Engineer: The target is ribonuclease H from Littorina saxatilis: MSDTSKKALTLAMIADHYPEEAWIHAYTDGSATGVVRDGGAGVLVRYPEGEAQTASIPTGLHCTNYNAEVQALKTAATIVEGSDHECPQVVFLTDAMSALQALSSNKETELNNALQQVAQNRRVVLQWVPAHCDIAGNEAADKLAKEGASKEQFTSQLQYKGKKKDNNQKQEENQSGER

The starting minibinder is: MRILDIEVTPQRDPETGNVELSTSFAFDRPISFVEFARRILERRRSDYELGVVMYDDPRRLAVETLMPPEADEDDIERAADEQIAIVRRIAAEQ

A model of the two together, with the target as the first chain:
């Protein structure tokens, strides 16, 4: 199928299944420079009536694409969970499922918990979308992820809680550089 | 893990002619939504992408897809059977 045909089919599917008047659309993407290096998470959340929120955050050194995407989904879930918007349903639109065939463990549990918090008050759908087909929300999330991968730590949420990794011995204070 | 109930609900949209197929599952205990969603999506064979629905009850899940207007009842039944077979296999491996 040509890229133009994939884009048209995906846009029609999204518009038909998840009308913007009735659904929160959360686009997520993760990026890791050099595959296992600087990670970034990108999120665009669009609410009915046109309100939007974005996030662009670093996800850590030596990050895999999978770990970056999981962080992007968790960030999107946190944004939606914290929102006072009354929309009763959200679709998380991600291109990561083709990359998720490897891994793993307690990161999956953290993502399940984040999505379950959203599900307390909203219907939650996880919908895969094709990468690289010029879907505007997906491309916005991709750009935000790449910007996040190039950033230094955020001052509060992304600071190391205490220390650099090589200094995590028995110190009481913290504040370490990155690895 | 045991499946307690399966409900298949096809609905044809009168404006587009598309068929919205929803297959809902109830389990005897809570599931990992992310694991089920990943494994369902890995095994898809349709030209149309699947959505996996999470409920506030962690023992429930649905698989939804949009089928084209030319899908007939045999196509719909085949798609539902595929969704059921996939979820049954995942449940058996839990």
């Amino acid at each position: 199928m040509s890229d133009t045909s994939k884009k048209a089919l995906t846009l029609a599917m999204i518009a038909d299944h998840y009308p913007e008047e009735a659904w929160i659309h959360a686009y997520t993407d993760g990026s890791a420079t050099g595959v296992v290096r600087d990670g970034g998470a990108g999120v665009l959340v669009r609410y009915p009536e046109g309100e939007a929120q974005t996030a662009s955050i670093p996800t850590g050194l030596h990050c895999t694409n999978y770990n970056a995407e999981v962080q992007a989904l968790k960030t999107a879930a946190t944004i939606v969970e914290g929102s006072d918007h009354e929309c009763p349903q959200v679709v998380f639109l991600t291109d990561a499922m083709s990359a998720l065939q490897a891994l793993s463990s307690n990161k999956e549990t953290e993502l399940n918990n984040a999505l379950q918090q959203v599900a307390q008050n909203r219907r939650v759908v996880l919908q895969w979308v094709p990468a690289h087909c010029d879907i505007a929300g997906n491309e916005a999330a991709d750009k935000l992820a790449k910007e996040g991968a190039s950033k230094e730590q955020f001052t509060s949420q992304l600071q190391y809680k205490g220390k650099k990794k090589d200094n995590n011995q028995k110190q009481e204070e913290n504040q370490s550089g990155e690895r | 893990m045991r499946i307690l109930d399966i409900e298949v609900t096809p609905q044809r949209d009168p404006e587009t002619g598309n068929v919205e197929l929803s297959t809902s599952f109830a389990f005897d205990r809570p599931i990992s939504f992310v694991e089920f969603a990943r494994r369902i999506l890995e095994r898809r064979r349709s030209d149309y992408e699947l959505g996996v629905v999470m409920y506030d009850d962690p023992r429930r899940l649905a698989v939804e897809t949009l089928m084209p207007p030319e899908a007939d009842e045999d196509d719909i039944e085949r798609a539902a059977d595929e969704q059921i077979a996939i979820v049954r296999r995942i449940a058996a491996e839990q």

Analyst: All structures and binding effects here are computed estimates that experiments would have to confirm.

Engineer: Binder Leu50, on strand 3, hydrogen-bonds through its backbone to target Gln127. How does Leu50Gly affect the favourability of binding?

Analyst: It is predicted to be essentially unaffected, so the parent stays. Gly50 only grazes target Tyr18 and Gln127, and a few contacts elsewhere disappear. The leucine side chain seems to contribute little.

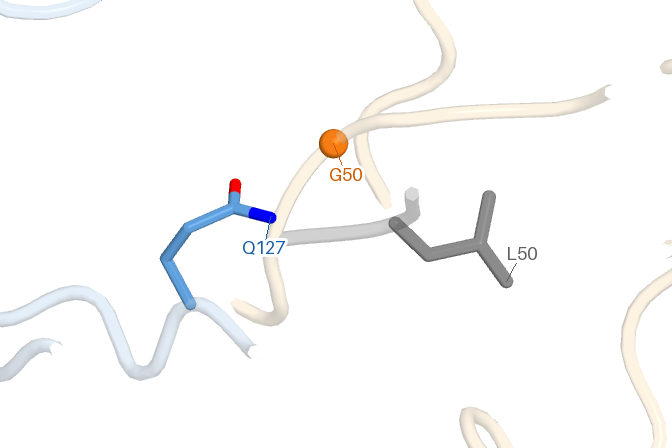
Leu50Gly beside target Gln127, with the old side chain gray, the new one orange and the target blue. Here and below, any dashes link polar atoms that lie close in one sampled model; only those that persist from model to model count as bonds in the text.

Engineer: Binder Arg38, in helix 1, rests against target Leu100. Is the Arg38Leu mutant predicted to be the better binder?

Analyst: No, comparable, and it is not kept. Leu38 touches target Tyr66 instead, while binder Leu41 reaches target Leu126 and some contacts with target Glu108 vanish. Gains and losses may cancel.

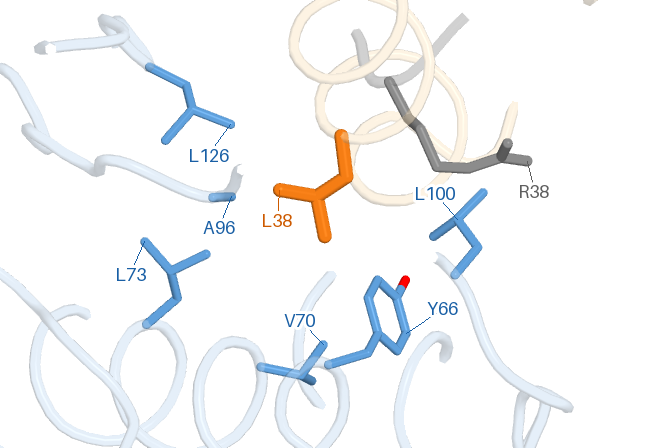
Arg38Leu with target residues including Tyr66, Leu100 and Leu126.

Engineer: In the same helix, Val34 touches target Glu108, Leu111 and Asn112. Does the binder bind better with Val34Leu?

Analyst: No, predicted binding is about the same, so valine stays. Leucine retains those contacts and the backbone hydrogen bond to Asn112. It also reaches target Leu115, but binder Phe33 loses that contact, suggesting a simple trade.

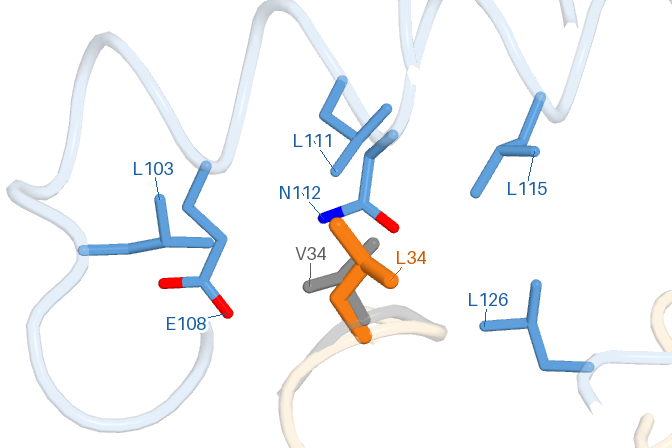
Val34Leu with target residues including Glu108, Leu111, Asn112 and Leu115.

Engineer: Binder Glu35 makes a backbone hydrogen bond to target Glu108, with their negative charges close together. What does Glu35Arg do to the favourability of binding?

Analyst: The prediction hardly moves, and the parent stands. Arginine forms a salt bridge with Glu108, but binder Arg44 and Glu49 lose contact with target Trp128, which may offset it.

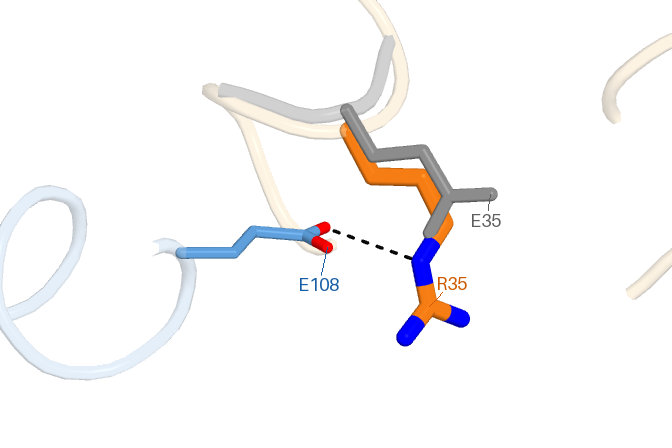
Glu35Arg beside target Glu108.

Engineer: Back at binder Arg38, against target Leu100, is the Arg38Ala mutant expected to bind better?

Analyst: Yes, it is predicted better and becomes the parent. Ala38 touches both Leu100 and Gln101 of the target, and binder Asp13 no longer sits near the like charge of target Asp16. Shedding the long, charged arginine may let the two helices settle together more comfortably.

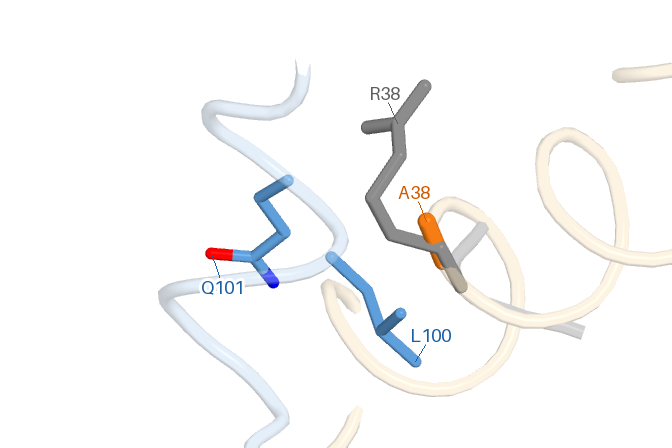
Arg38Ala beside target Leu100 and Gln101.

Engineer: Binder Asp56, in a loop, hydrogen-bonds through its backbone to target Gln116. Is binding better with Asp56Ser?

Analyst: Yes, modelled binding improves, and the mutation is carried forward. Serine makes the same backbone bond, so the contacts don't explain the gain. Possibly a small neutral residue costs less than a carboxylate to draw partly out of water.

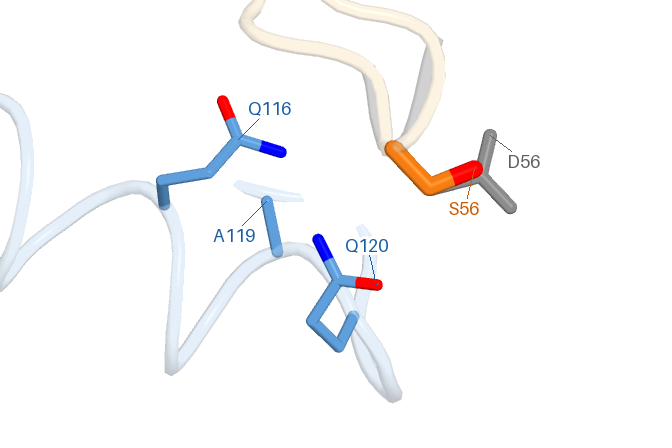
Asp56Ser with target Gln116, Ala119 and Gln120.

Engineer: Binder Glu20, on strand 2, lies against target His17 and hydrogen-bonds to it. How does binding respond to Glu20Gln?

Analyst: It is computed to be about as favourable, so Glu20 remains. Glutamine loses the hydrogen bond but still lies against His17, and binder Leu41 gains contact with target Trp128. That bond appears dispensable.

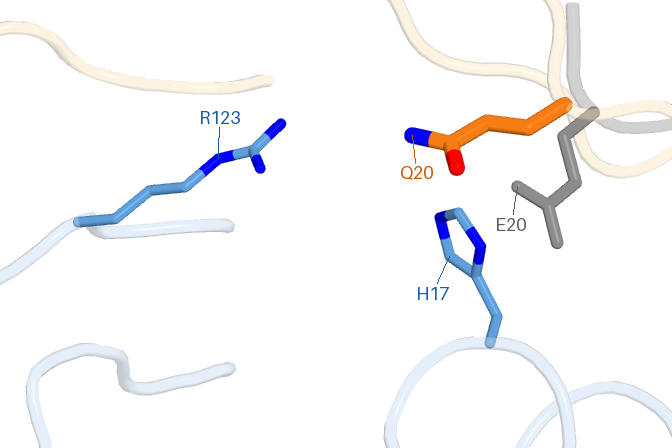
Glu20Gln with target His17 and Arg123.

Engineer: Glu20Asp shortens that same partner of target His17. Is this mutant predicted to be the better binder?

Analyst: No, predicted worse, and it is dropped. Aspartate keeps the hydrogen bond but loses the packing against His17. Taken with the glutamine result, this suggests that the length to lie along the histidine matters more than charge or hydrogen bonding.

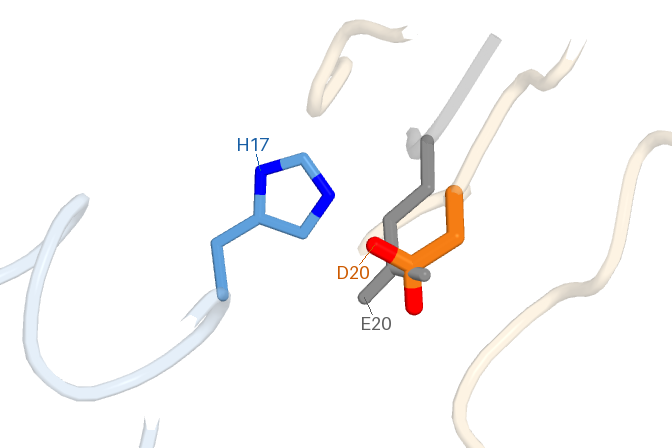
Glu20Asp beside target His17.

Engineer: Binder Arg43, in helix 1, has no lasting target contact, while Glu49, on strand 3, touches and hydrogen-bonds to target Thr10. Is binding better with Arg43Leu and Glu49Leu together?

Analyst: Yes, it is predicted better, and both join the parent. Leu43 still makes no lasting contact. Leu49 nestles against target Thr10, Met13 and Pro130, and binder Leu41 picks up target Trp128. A hydrophobic residue plausibly suits this largely nonpolar patch better than glutamate, though neither mutation is tested alone.

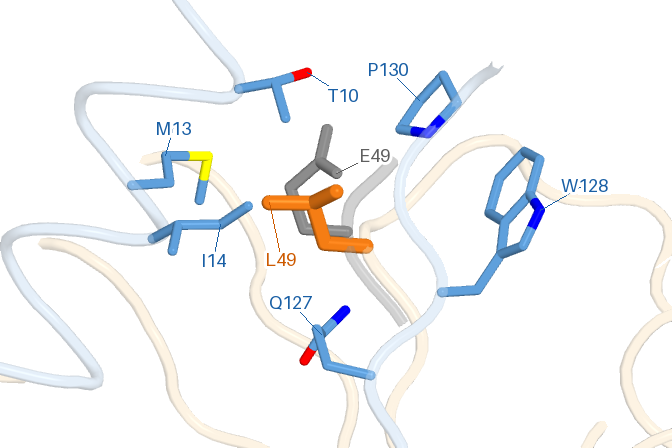
Glu49Leu with target residues including Thr10, Met13, Trp128 and Pro130.

Engineer: Binder Ala38 touches target Leu100 and Gln101. How does Ala38Leu affect the thermodynamics of binding?

Analyst: The predicted favourability is about unchanged, so alanine stays. Leucine keeps only Leu100, while binder Ser32 loses its hydrogen bonds to target Glu108 and Asn112, and binder Arg44 leaves target Trp128. Leucine matches arginine in the earlier parent and alanine in this one, so size alone doesn't explain this position.

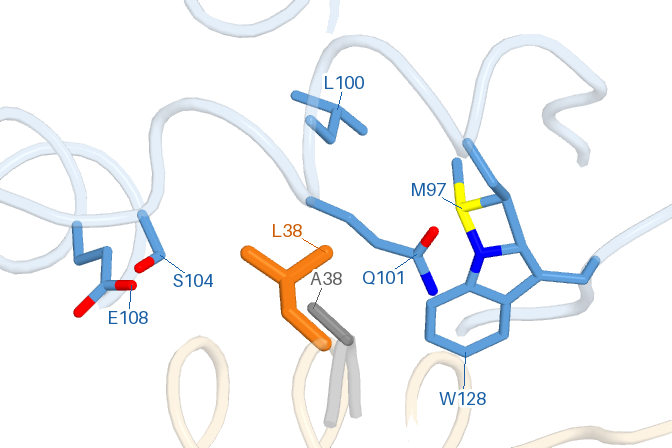
Ala38Leu with target residues including Leu100, Gln101, Glu108 and Trp128.

Engineer: Binder Val52, on strand 3, pairs backbone to backbone with target Leu126, and binder Ser56 bonds to target Gln116. Is the mutant with Val52Tyr and Ser56Arg predicted to bind better?

Analyst: No, worse, and neither is kept. Both backbone interactions survive. Tyrosine adds packing against Leu126, and arginine touches target Gln120 and bonds to its backbone. Added contacts don't account for a loss; the bulk of either residue, or the new charge, might be responsible.

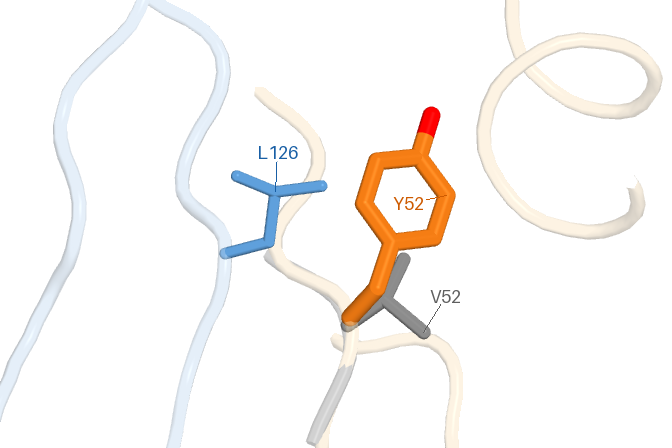
Val52Tyr beside target Leu126.

Engineer: Binder Met67, on strand 4, only brushes target Met13. Does Met67Val improve binding?

Analyst: No, it is modelled as about the same, and the parent is unchanged. Valine also just skims Met13, so this position probably lies too far toward the rim to matter much.

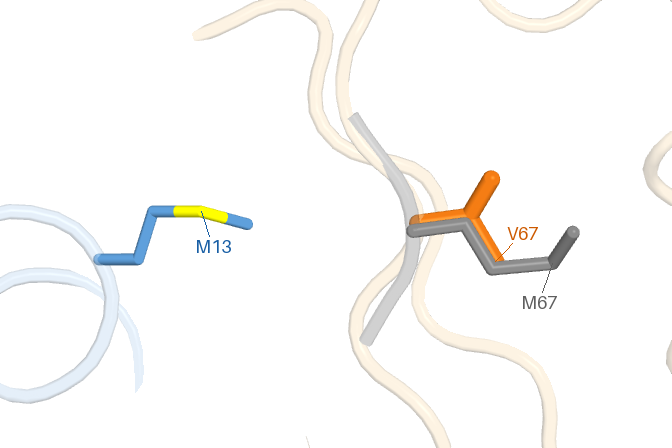
Met67Val beside target Met13.

Engineer: Binder Arg44, in a loop, leans on target Trp128, and binder Val52 pairs with target Leu126. How do Arg44Lys and Val52Ile together affect the favourability of binding?

Analyst: No real change is predicted, so neither is adopted. Lysine still leans on Trp128, and isoleucine keeps the backbone pairing. Both preserve the original chemistry, a long cationic chain and a branched strand-former, which likely explains the tolerance.

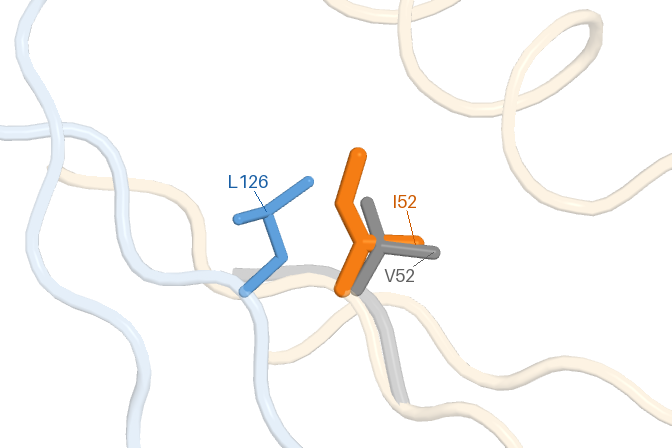
Val52Ile beside target Leu126.

Engineer: Binder Val34 now sits among target Leu100, Glu108, Leu111 and Asn112, and binder Ser56 bonds to target Gln116. Is the mutant with Val34Gln and Ser56His expected to be the better binder?

Analyst: No, it is predicted worse, and the parent stays. Gln34 bonds to the backbone of target Leu103, Ser105 and Glu108 but leaves Leu100 and Leu111, and binder Ser32 loses its hydrogen bonds. His56 adds a bond to target Gln120. The new polar contacts may not repay the lost hydrophobic packing, though a larger residue at 56 could also be the cause.

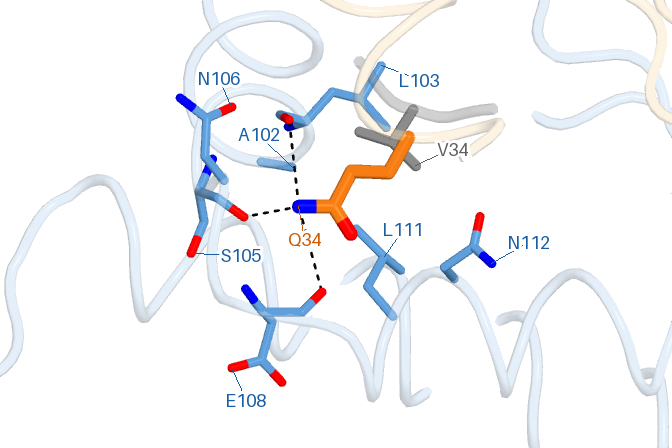
Val34Gln with target residues including Leu103, Ser105, Glu108 and Leu111.

Engineer: Binder Pro68, in a loop, has only glancing contact with target Met13. Is binding better with Pro68Gln?

Analyst: No, computed binding is similar, so proline remains. Glutamine lies against target Leu9 and Met13, but extra contact at this edge apparently adds little.

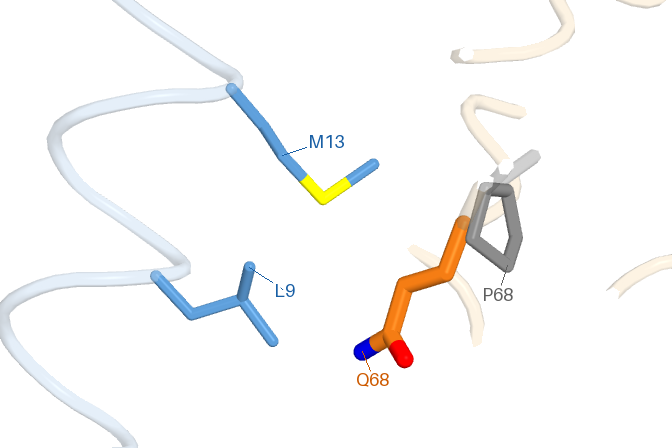
Pro68Gln beside target Leu9 and Met13.

Engineer: Binder Leu41, in helix 1, contacts target Met97 and Trp128. How does Leu41Met affect binding?

Analyst: Its predicted favourability stays level, and leucine is retained. Methionine touches the same residues, so either hydrophobic side chain seems to fill the space adequately.

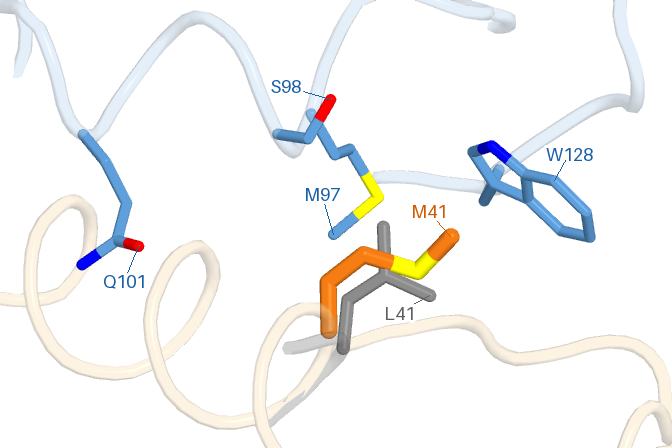
Leu41Met with target Met97, Ser98, Gln101 and Trp128.

Engineer: Binder Met54, on strand 3, sits among target Leu115, Gln116, Ala119 and Val124 and pairs with the Val124 backbone. Is the Met54Tyr mutant predicted to be the better binder?

Analyst: No, predicted worse, so methionine stays. Tyrosine has the same neighbours and backbone pairing, leaving no lost contact to blame. A rigid ring with a polar hydroxyl may fit between the target's helix and strand less well than flexible methionine.

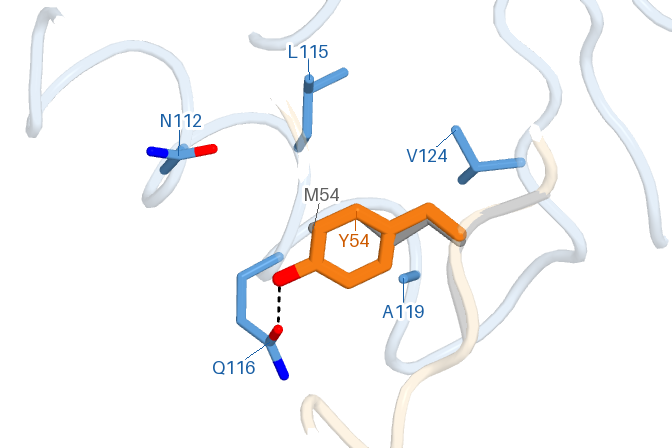
Met54Tyr with target Asn112, Leu115, Gln116, Ala119 and Val124.

Engineer: Which design ranks best overall?

Analyst: The one carrying Arg38Ala, Arg43Leu, Glu49Leu and Asp56Ser. It has a confidently modelled interface and is predicted to bind far better than the start: MRILDIEVTPQRDPETGNVELSTSFAFDRPISFVEFAARILELRRSDYLLGVVMYSDPRRLAVETLMPPEADEDDIERAADEQIAIVRRIAAEQ

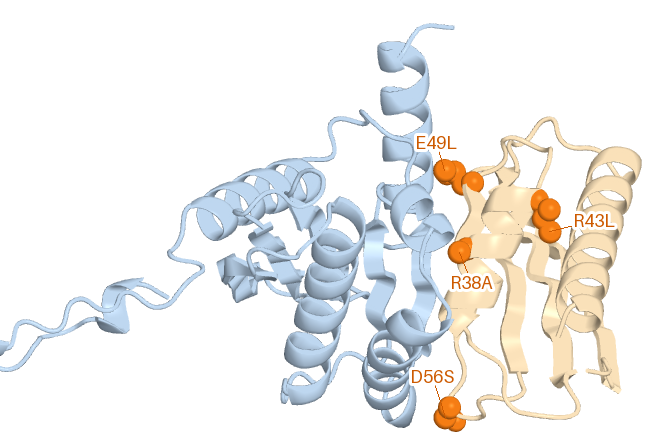
The final complex, with the target pale blue, the binder pale orange and side chains that differ from the start as orange spheres.

Engineer: What does this target want from a binder?

Analyst: The predictions favour a strand paired with the target's own, flanked by a helix with a hydrophobic face. The backbones of binder Leu50, Val52 and Met54 bond to those of target Trp128, Leu126 and Val124. On the helix, binder Phe33 and Val34 cover target Leu100, Leu111, Leu115 and Leu126, while leucine or methionine at 41 meets target Met97 and Trp128. Binder Ser32 hydrogen-bonds to target Glu108 and Asn112, and binder Glu64 forms a salt bridge with target Arg123, though neither position is mutated here, nor is Phe33.

The favoured binder side chains are valine or leucine at 34, alanine over arginine at 38, flexible methionine at 54 and small, neutral serine at 56. Position 20 does best with the reach of glutamate or glutamine, and leucine at 49 is favoured in combination with leucine at 43.

The predictions argue against aspartate at 20, tyrosine at 54, and the pairings of Tyr52 with Arg56 and Gln34 with His56. Extra polar contacts alone bring no predicted gain, whereas every improvement replaces charged side chains with neutral ones, although not every such swap helps.